# An antibody Fv against a DUF1488 family protein

The site on this DUF1488 family protein from Hyphomicrobiales posed a problem of mixed chemistry. Leucines and valines lay among arginines and aspartates, spread over strands, helices and loops, so an antibody had to cover nonpolar surface while accommodating charges of both signs.

Target sequence: MGSYRISVRRDIALAEFSVGVHDESCKSLARVDALSTMHAKKVARDLISLVRRRDPDGVFTVRRDLRPTA

Starting Fv: VH: QVQLQQSGAELARPGASVKLSCKATGYDLLNLNIQWVKQRPGQGMEWIGAIFLALGYTRYTQKFKGKATLTADKSSSTAFMQLRSLASEDSAVYYCARRYYGDYLNYFDYWGQGTTLTVSS VL: QAVVTQESALTTSPGETVTLTCRSSTGAVTPGNYPNWVQEKPDHLFTGLIGGTSNRVPGVPARFSGSLIGDKAALTITGAQTEDEAIYFCALLYSGTWVFGGGTKLTVL

In silico complex, binder last:
Amino acid sequence: MGSYRISVRRDIALAEFSVGVHDESCKSLARVDALSTMHAKKVARDLISLVRRRDPDGVFTVRRDLRPTA
Amino acid sequence: QVQLQQSGAELARPGASVKLSCKATGYDLLNLNIQWVKQRPGQGMEWIGAIFLALGYTRYTQKFKGKATLTADKSSSTAFMQLRSLASEDSAVYYCARRYYGDYLNYFDYWGQGTTLTVSS
Amino acid sequence: QAVVTQESALTTSPGETVTLTCRSSTGAVTPGNYPNWVQEKPDHLFTGLIGGTSNRVPGVPARFSGSLIGDKAALTITGAQTEDEAIYFCALLYSGTWVFGGGTKLTVL
């Protein structure tokens, strides 16, 4: 049973938001642009679903990363 | 090792459509943020748009909305770009490239070999 | 729409240090533009070099470095080699959209 972290980051230069998923060793598995808070929620759900197909018992924690890159 | 293999050269008539492909091998589907770039002689490079293959999410430069459509076949890890209503200005070499997008890293690393499109009467 | 401007051509010699620049029409280039550098060699051979201002793509020789100098992004080749003769493109990110410069043709004589 793997432990995964979903991070939601606001970065206007990228596309306003991005959503990432990391494994418990902090390896980035994916990061996807999102256009709004609503889109970011959908992206997070879709990323969880993708990882769960690989690890059905995976445990997910959602974290908001409020540090801008610039 | 990630490799991007693009489809062969295309010859098309004005007004037609063409579908270009970019097959990715040697990677995890979650790592495929595929970018499409147009290069015309003497005009540099134009970013057309991007697709995240695993979910099919797309983004386009405004100039290419309505001209280009990006799709993917997840089972074959292949990205596609359809160009419609072809005109002479669409004659170019088209590249796919992977964007590594993780943490605070954001770079183009692997590039396909390019597909030459010629639009002529 | 943003315009990204590069020198059209530069000439250097083997062993010399050369710096290519990348200017944004919207103002100073910042880390939030994620400056990228890509090399094109003959026969349409593209290789990513630098992204996010200064981060080398794995496998890129250490003589390539990226930075911000004044209001511009910069690619510096320390100890240029004859195989570095190529066209170098920069790309800047604006609200999820990439804009490429016109490219700099580097000649190494």
């Amino acid at each position: 049973m793997g432990s995964y972290r979903i991070s939601v980051r606001r970065d206007i230069a990228l596309a306003e938001f991005s959503v990432g998923v990391h494994d418990e060793s902090c390896k980035s598995l994916a990061r996807v642009d999102a256009l709004s808070t609503m889109h970011a929620k959908k992206v997070a759900r879709d990323l969880i679903s993708l990882v769960r197909r690989r690890d059905p018992d995976g445990v997910f924690t959602v974290r908001r990363d409020l540090r801008p890159t610039a | 090792q990630v490799q991007l293999q693009q489809s062969g050269a295309e010859l098309a008539r004005p007004g037609a459509s063409v579908k270009l492909s970019c097959k990715a091998t040697g990677y995890d589907l979650l790592n495929l943020n595929i970018q499409w770039v147009k290069q015309r002689p003497g005009q540099g490079m134009e970013w057309i748009g991007a697709i995240f293959l695993a979910l099919g999410y797309t983004r386009y430069t405004q100039k290419f909305k309505g001209k280009a459509t990006l799709t993917a076949d997840k089972s074959s890890s292949t990205a596609f770009m359809q160009l419609r209503s072809l005109a002479s200005e669409d004659s170019a070499v088209y590249y796919c490239a992977r964007r590594y997008y993780g943490d605070y890293l954001n770079y183009f690393d692997y590039w396909g070999q390019g597909t030459t499109l010629t639009v002529s009467s | 729409q943003a315009v990204v401007t590069q020198e059209s051509a530069l000439t250097t010699s083997p062993g010399e240090t050369v710096t290519l620049t990348c200017r944004s029409s919207t103002g100073a280039v910042t880390p939030g533009n994620y400056p990228n550098w890509v090399q094109e060699k003959p026969d349409h051979l593209f290789t990513g070099l630098i992204g996010g201002t200064s981060n080398r793509v794995p496998g890129v020789p250490a003589r390539f470095s990226g930075s911000l100098i004044g209001d511009k992004a910069a690619l510096t080749i320390t100890g240029a080699q004859t195989e570095d003769e190529a066209i170098y493109f920069c790309a800047l990110l604006y609200s999820g959209t990439w804009v490429f410069g016109g490219g700099t043709k580097l000649t190494v004589l």

All structures were predicted, and every effect on binding was a computational judgment of the modelled interface, not a measurement. Numbering runs sequentially along each chain and follows no antibody scheme. Binder residues are marked VH or VL, and unmarked residues belong to the target.

## The central strand and the CDR-L1 flank

Step 1. The VH L30F + VH Y101T variant was predicted to bind less strongly than the starting design. VH Leu30 in CDR-H1 had rested against Leu29, Ala30, Leu50 and Arg54, while VH Tyr101 in CDR-H3 had covered Arg31 and Asp33 and hydrogen-bonded to the latter. The variant could not be placed reliably, so neither crowding by the new phenylalanine nor loss of the tyrosine ring could be singled out. Both changes were dropped.

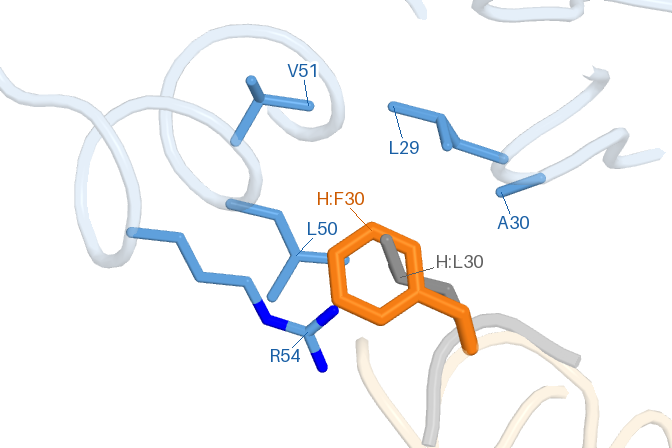
VH L30F beside target Leu29, Ala30, Leu50 and Arg54, with the old side chain gray, the new one orange and target residues blue. Dashes in these pictures mark polar contacts in a single prediction; the discussion ignores those that don't recur across predictions.

Step 2. VH Y101F alone left predicted affinity about where it was. Removing the hydroxyl ended the hydrogen bond to Asp33, but the ring stayed against Arg31 and Asp33 and also reached Ser18, while VL Tyr34 picked up Asp11. The hydroxyl therefore seemed dispensable. The starting design remained the running best.

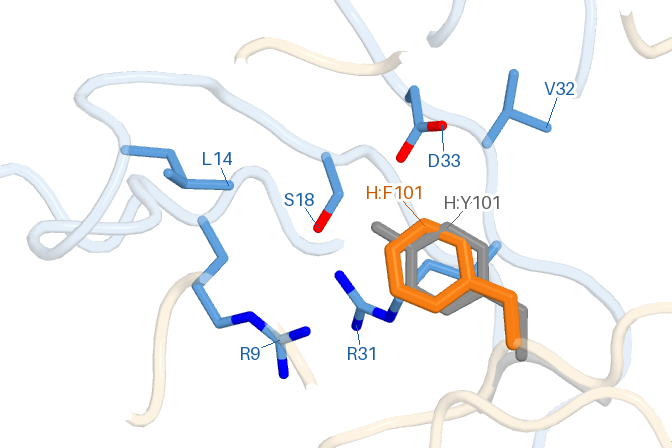
VH Y101F near target Ser18, Arg31 and Asp33.

Step 3. Introducing VH N31S + VH Y101F + VL G32Y + VL L93Y raised predicted binding. VL Gly32 in CDR-L1 had only grazed Ala13, whereas tyrosine spread across Leu14, Glu16, Arg67 and Pro68. In CDR-L3, VL Tyr93 exchanged the leucine's contact with Leu14 for a hydrogen bond to Asp33, the residue whose bond to VH position 101 was gone. VH Ser31 merely brushed Leu29, as the asparagine had. Elsewhere, VH Tyr104 met Pro68 and VL Ser95 bonded to the Ala15 backbone.

Since VH Y101F had been neutral alone, the VL tyrosines were the likeliest contributors, though neither was isolated. All four changes entered the running best.

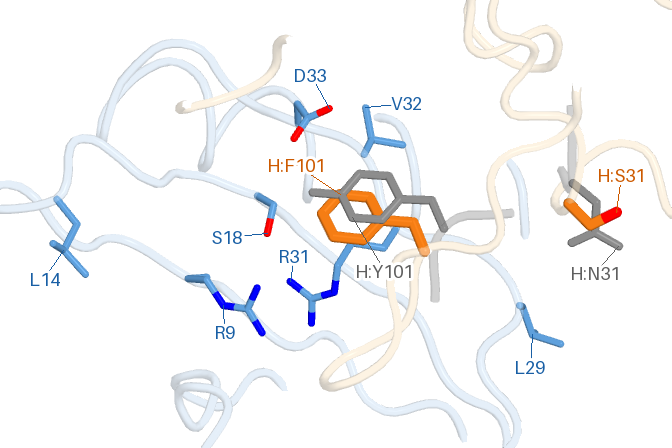
VH Y101F and VH N31S with target Ser18, Leu29, Arg31 and Asp33.

Step 4. With VH R99N, the binder was predicted to hold the target much more loosely. VH Arg99 in CDR-H3 had formed a salt bridge with Asp33, and the short, neutral asparagine found no lasting partner. VH Phe101 also left Ser18, and VL Ser95 lost its backbone bond. A new salt bridge from VH Asp103 to Arg9 and a contact from VL Tyr93 to Leu14 did not compensate. This single change pointed to the charge pair at Asp33 as an anchor, and arginine was kept.

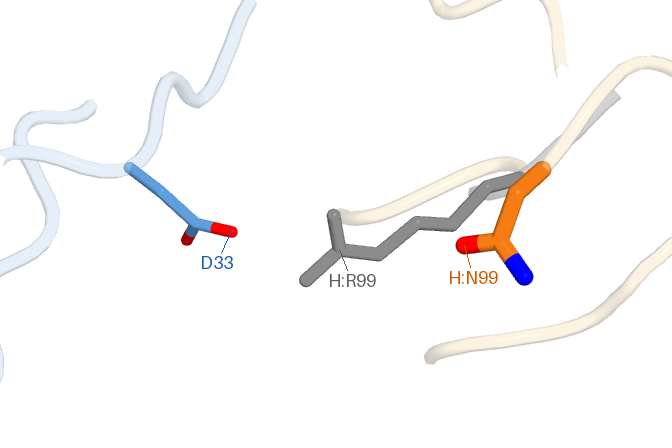
VH R99N opposite target Asp33.

Step 5. Applied to the running best, VL P31F was predicted to be neutral for binding. Proline and phenylalanine both lay against Ala70 at the end of the target chain. The larger ring found no further partner, which may explain why it added nothing, and proline stayed.

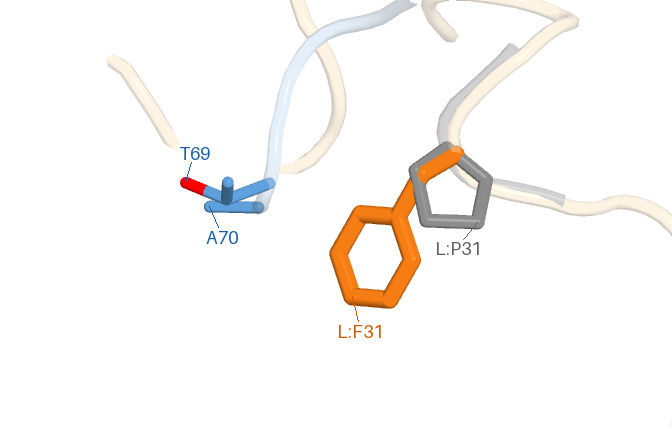
VL P31F next to target Thr69 and Ala70.

## The helix face and neighboring strand

Step 6. The VH F52M + VH Y100W variant was expected to bind far less strongly. VH Phe52 in CDR-H2 had spanned strand residues Ala30 and Val32 and helix residue Leu47, but methionine kept only Val32. In CDR-H3, VH Trp100 leaned on Ser28, which the tyrosine had scarcely reached. VL Tyr93 switched its hydrogen bond from Asp33 to Glu16, and VL Ser95 let go of Ala15. A flat ring plausibly filled the nonpolar patch better than a flexible chain, although the tryptophan may have shared the blame. Neither change was kept.

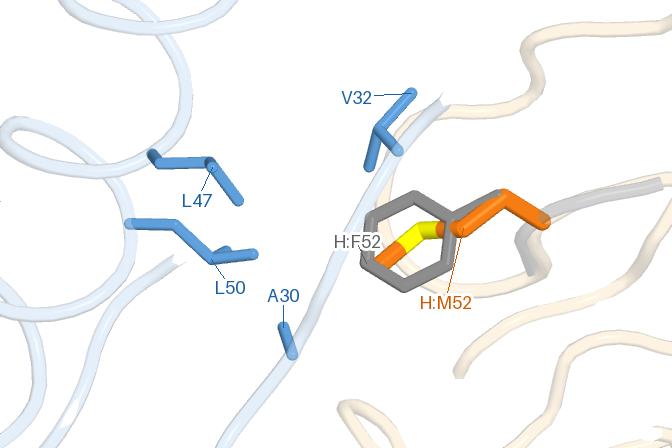
VH F52M among target Ala30, Val32, Leu47 and Leu50.

Step 7. VH L30I + VH S31N + VH F101L + VL Y32G together weakened predicted affinity. Returning to VL Gly32 reduced a broad contact with Leu14, Glu16, Arg67 and Pro68 to a faint one with Leu14. VH Leu101 kept Arg31 and gained Val32 but lost Ser18 and Asp33. VH Ile30 held Leu50 and traded Leu29 and Arg54 for Ala30, while VH Asn31 remained peripheral. The loss of two aromatic surfaces may have outweighed a new salt bridge between VH Arg59 and Asp33. The step 3 design remained the running best.

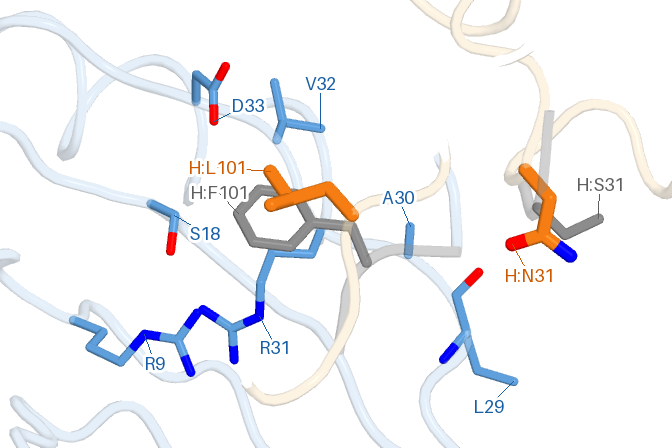
VH F101L and VH S31N along target Leu29, Ala30, Arg31, Val32 and Asp33.

Step 8. Introducing VH S31V + VH Y57F + VH R99K + VL Y34W sharply lowered predicted binding. VH Ser31 had contributed little contact, but the other three residues had made polar interactions: VH Tyr57 with Asp46, VH Arg99 with Asp33, and VL Tyr34 with Arg9. The changes removed both tyrosine hydroxyls and replaced a guanidinium with an amine. No dependable pose emerged, so the cause stayed unresolved and the set was discarded.

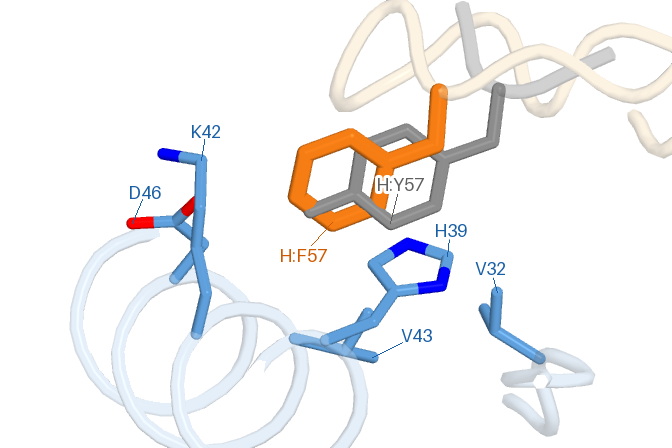
VH Y57F near target Val32, Val43 and Asp46.

## The arginine-rich edge

Step 9. Carrying VH D103N + VH Y104T + VL Y32R + VL Y34N, the binder was predicted to bind more loosely. In CDR-H3, VH Asn103 kept the backbone bond to Arg9, but hydrogen bonds to Arg9 and Arg31 replaced the aspartate's Arg31 salt bridge and His22 bond. VH Thr104 lost Pro68, VL Arg32 touched only Ala15, and VL Asn34 left Arg9 for Leu14. VL Pro31 also parted from Ala70. Removing three tyrosines seemed to release the target's terminal loop, though no one change could be blamed. None was carried forward.

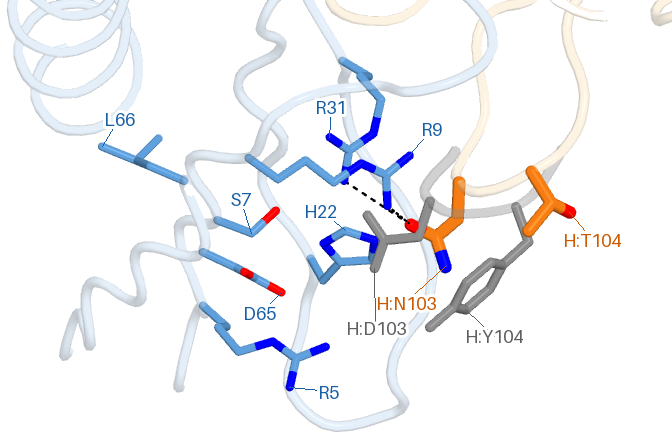
VH D103N and VH Y104T near target Arg9, His22, Arg31 and Asp65.

Step 10. Applied alone, VL Y34E was predicted to be highly detrimental to binding. Glutamate formed a salt bridge with Arg67 in place of the tyrosine's hydrogen bond to Arg9. Around it, VL Pro31 lost Ala70, VL Tyr93 lost Asp33 and VL Ser95 lost Ala15, while VL Tyr32 gained Asp11 and Ala13 and VH Arg59 paired with Asp33. The tyrosine may have helped seat the VL loops, something the new charge pairs did not make up for. It was retained.

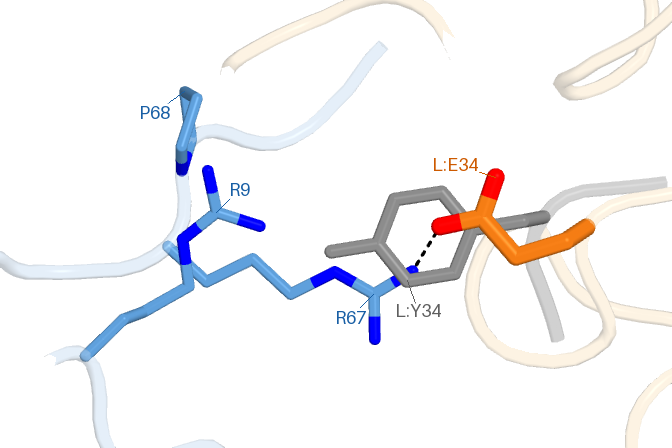
VL Y34E with target Arg9, Arg67 and Pro68.

Step 11. The VH Y57L + VH D103L variant was predicted to bind about as strongly as the running best. VH Leu57 still covered Val32 and Val43 but lost Asp46. VH Leu103 gave up the His22 bond and Arg31 salt bridge, preserved the backbone bond to Arg9, and rested on Asp65, where the aspartate had faced a like charge.

Relief of that repulsion, plus new contacts from VH Asn33 to the Arg31 backbone and VH Phe101 to Val32, may have balanced the losses. Neither original polar side chain looked indispensable, but the running best was unchanged.

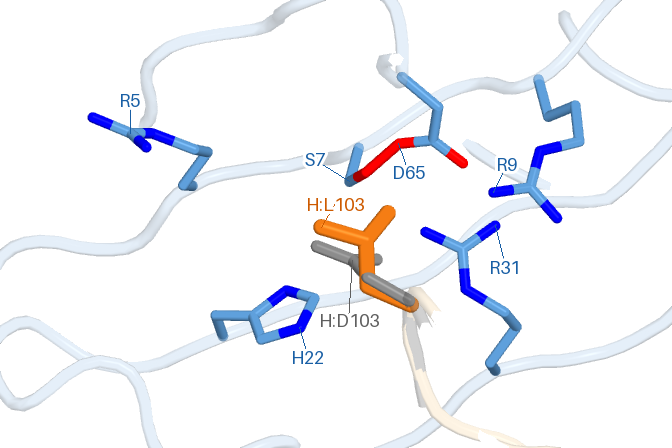
VH D103L among target Arg9, His22, Arg31 and Asp65.

Step 12. VH G102D improved predicted affinity. The CDR-H3 glycine had only skimmed Ser28 and Arg31, whereas aspartate settled against Ser28, and VH Tyr104 lost Pro68. These contacts explained little of the gain. A negative charge near Arg31 or a less flexible loop could have helped, although no salt bridge appeared at this position. The change joined the running best.

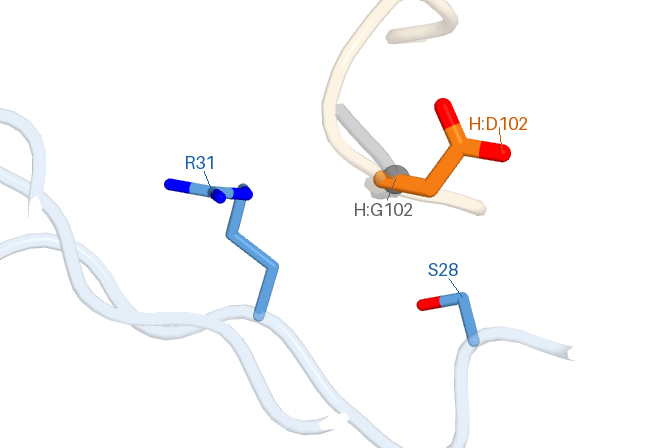
VH G102D beside target Ser28 and Arg31.

## CDR-H1 and the CDR-H3 loop

Step 13. Introducing VH L30I left predicted binding intact. Isoleucine kept Leu29 and Leu50 and exchanged Arg54 for Ala30. Elsewhere, VH Ala54 reached Leu50 and VH Asp103 paired with Arg9, while VL Tyr32 lost Leu14 and Pro68. Either aliphatic side chain seemed to suit this patch, making VH L30I an unlikely cause of the step 7 decline. Leucine stayed.

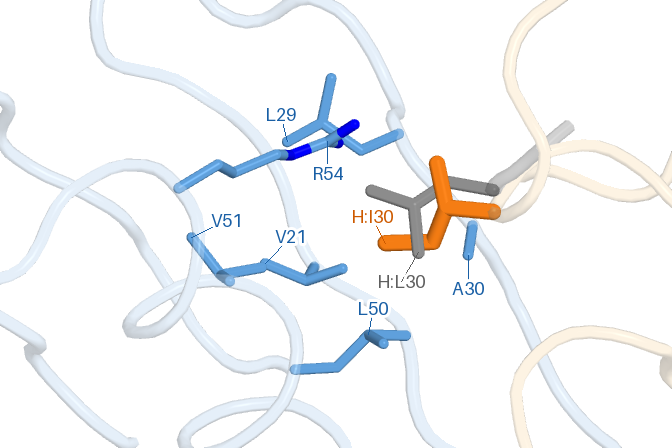
VH L30I among target Leu29, Ala30, Leu50 and Arg54.

Step 14. With VH L30T + VH Y57F + VH F101D + VL S95K, modelled binding was much looser. The changes put polar groups where VH Leu30 and VH Phe101 had packed, removed the hydroxyl that bonded Asp46, and placed a long cation where VL Ser95 had met Ala15. A carboxylate near Asp33 was one plausible liability, but the variant had no trustworthy pose to check this against. All four were dropped.

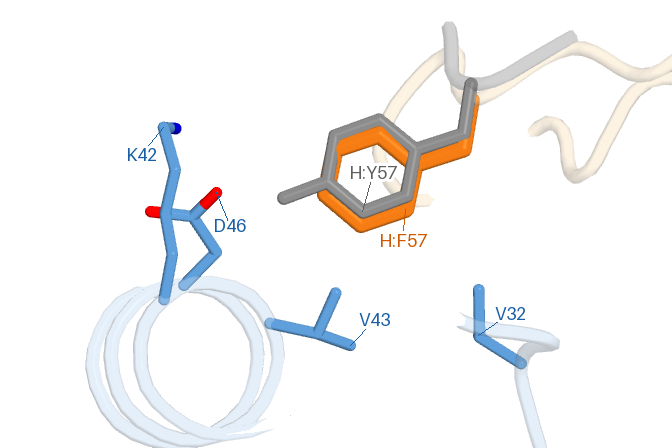
VH Y57F, with the variant laid onto the earlier design's pose, near target Val32, Val43 and Asp46.

Step 15. Applied together, VH L53I + VH F101L + VH D102G + VL Y93L were predicted to be very detrimental to binding. VH position 53 made no stable contact before or after. VH Leu101 exchanged Ser18 for Leu14, VH Gly102 gave up the firm contact with Ser28, and VL Leu93 lay on Ala13 and Leu14 instead of bonding to Asp33. The pose moved, and VH Phe52 lost Ala30. Undoing the step 12 change probably contributed, alongside the loss of two rings. The running best stood.

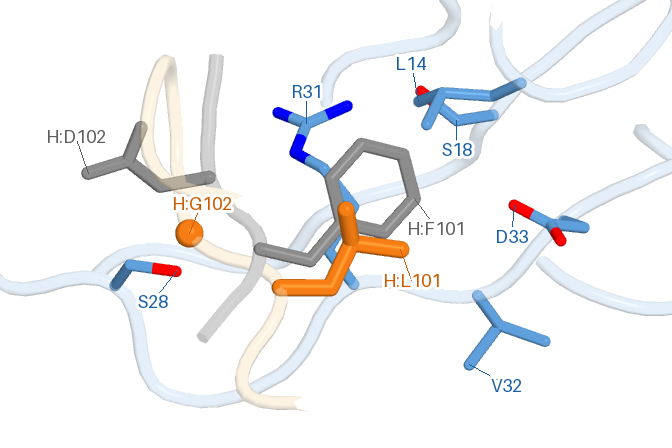
VH F101L and VH D102G near target Leu14, Ser18, Ser28 and Arg31.

Step 16. The VH N33D + VL S95A variant was predicted to bind more strongly. VH Asn33 in CDR-H1 had hardly touched Arg31, and its replacement sat close to the like charge of target Asp33. VL Ala95 lost the serine's bond to the Ala15 backbone and only brushed Leu14, Ala15 and Glu16. VH Arg59 came against target Asp33 and VH Tyr104 regained Pro68, while VL Tyr32 lost its packing there and VL Tyr34 lost its Arg9 bond. The contacts did not account for the improvement, and neither change was tested alone. Both entered the running best.

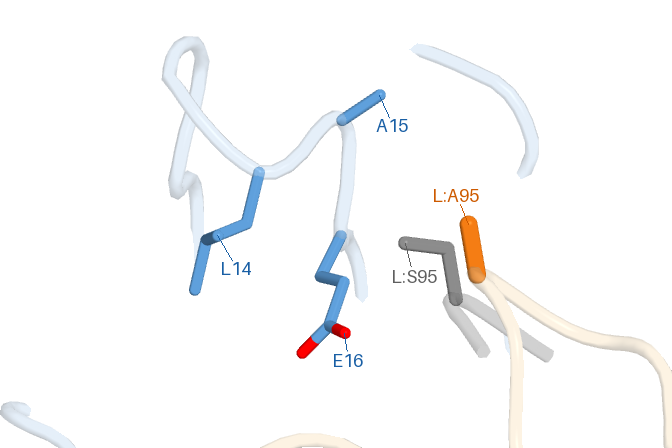
VL S95A beside target Leu14, Ala15 and Glu16.

Step 17. VH F101L + VH D102L + VL Y32G + VL A95S greatly weakened predicted affinity. VL Tyr32 had by then lain across Leu14, Arg67 and Ala70 and bonded to the backbones of Pro68 and Ala70, all of which glycine reduced to a trace of contact with Leu14. VL Ser95 did not recover its Ala15 bond.

The pose shifted. VH Leu101 lost Ser18 and bonded to Arg31 through the backbone, and VH Leu102 lay along Ser28, Leu29 and Ala30, while VH Phe52 lost Ala30 and VH Arg59 left target Asp33. The added strand contacts apparently could not replace what was lost, and the changes were rejected.

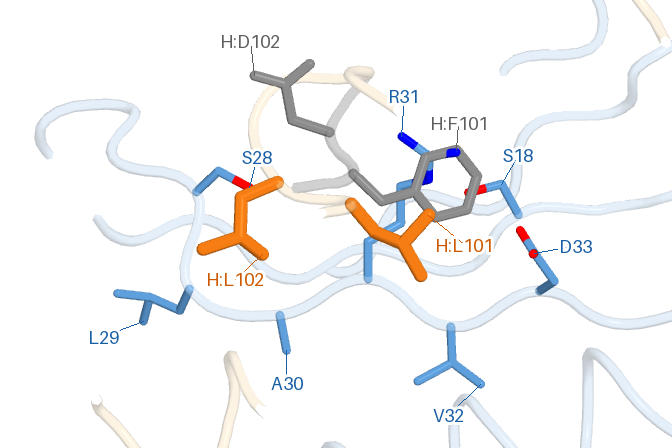
VH F101L and VH D102L along target Ser28, Leu29, Ala30 and Arg31.

Step 18. Introducing VH D103Q + VL Y34D lowered predicted binding steeply and left no reliable pose. VH Asp103 had held Arg31 by a salt bridge and Arg9 through the backbone, whereas VL Tyr34 had only grazed Arg9 and Arg67. Leucine had been tolerated at VH position 103 in step 11, while an acid alone at VL position 34 had been costly in step 10. That made VL Y34D the stronger suspect, and neither change was kept.

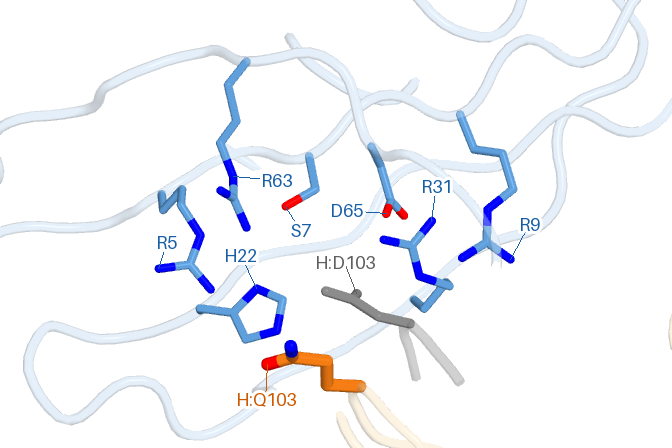
VH D103Q near target Arg9, Arg31 and Asp65.

## The complete interface

The step 16 design was the overall best, with a confidently modelled interface and far better predicted binding than the start. It carried VH N31S + VH N33D + VH Y101F + VH G102D and VL G32Y + VL L93Y + VL S95A.

Final Fv: VH: QVQLQQSGAELARPGASVKLSCKATGYDLLSLDIQWVKQRPGQGMEWIGAIFLALGYTRYTQKFKGKATLTADKSSSTAFMQLRSLASEDSAVYYCARRYFDDYLNYFDYWGQGTTLTVSS VL: QAVVTQESALTTSPGETVTLTCRSSTGAVTPYNYPNWVQEKPDHLFTGLIGGTSNRVPGVPARFSGSLIGDKAALTITGAQTEDEAIYFCALYYAGTWVFGGGTKLTVL

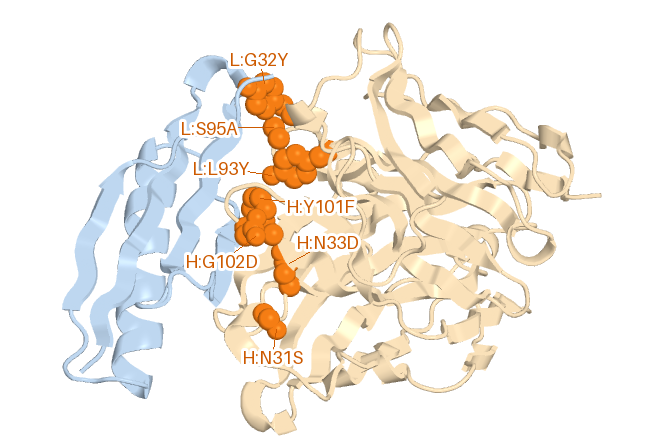
The final complex, with the target pale blue, the binder pale orange and side chains that differ from the start as orange spheres.

## What the target wants from a binder

The predictions favored a binder organized around target Asp33, with a salt bridge from VH Arg99 and a hydrogen bond from VL Tyr93. Beside it, they favored phenylalanine or tyrosine at VH position 101 against Arg31, and aspartate over glycine at VH position 102.

On the helix face, the favored arrangement was nonpolar: leucine or isoleucine at VH position 30, with VH Phe52, VH Leu55 and VH Tyr57 covering Ala30, Val32, Val43, Leu47 and Leu50. VH Asp28 paired with Arg54, though neither it nor VH Leu55 was varied. On the other flank, the predictions favored VL Tyr32 across Leu14 and the terminal loop, and tyrosine at VL position 34 despite its sparse final contacts.

There was latitude at VL position 31, and VH positions 57 and 103 accepted leucine together. VH Asp33 and VL Ala95 were favored only as a pair, for unclear reasons. The clearest things to avoid were removing the charge of VH Arg99 and placing an acid at VL position 34. Variants that stripped the ring from VH position 52 or 101, or from VL position 32 or 93, also had weaker predicted binding, though always in company with other changes.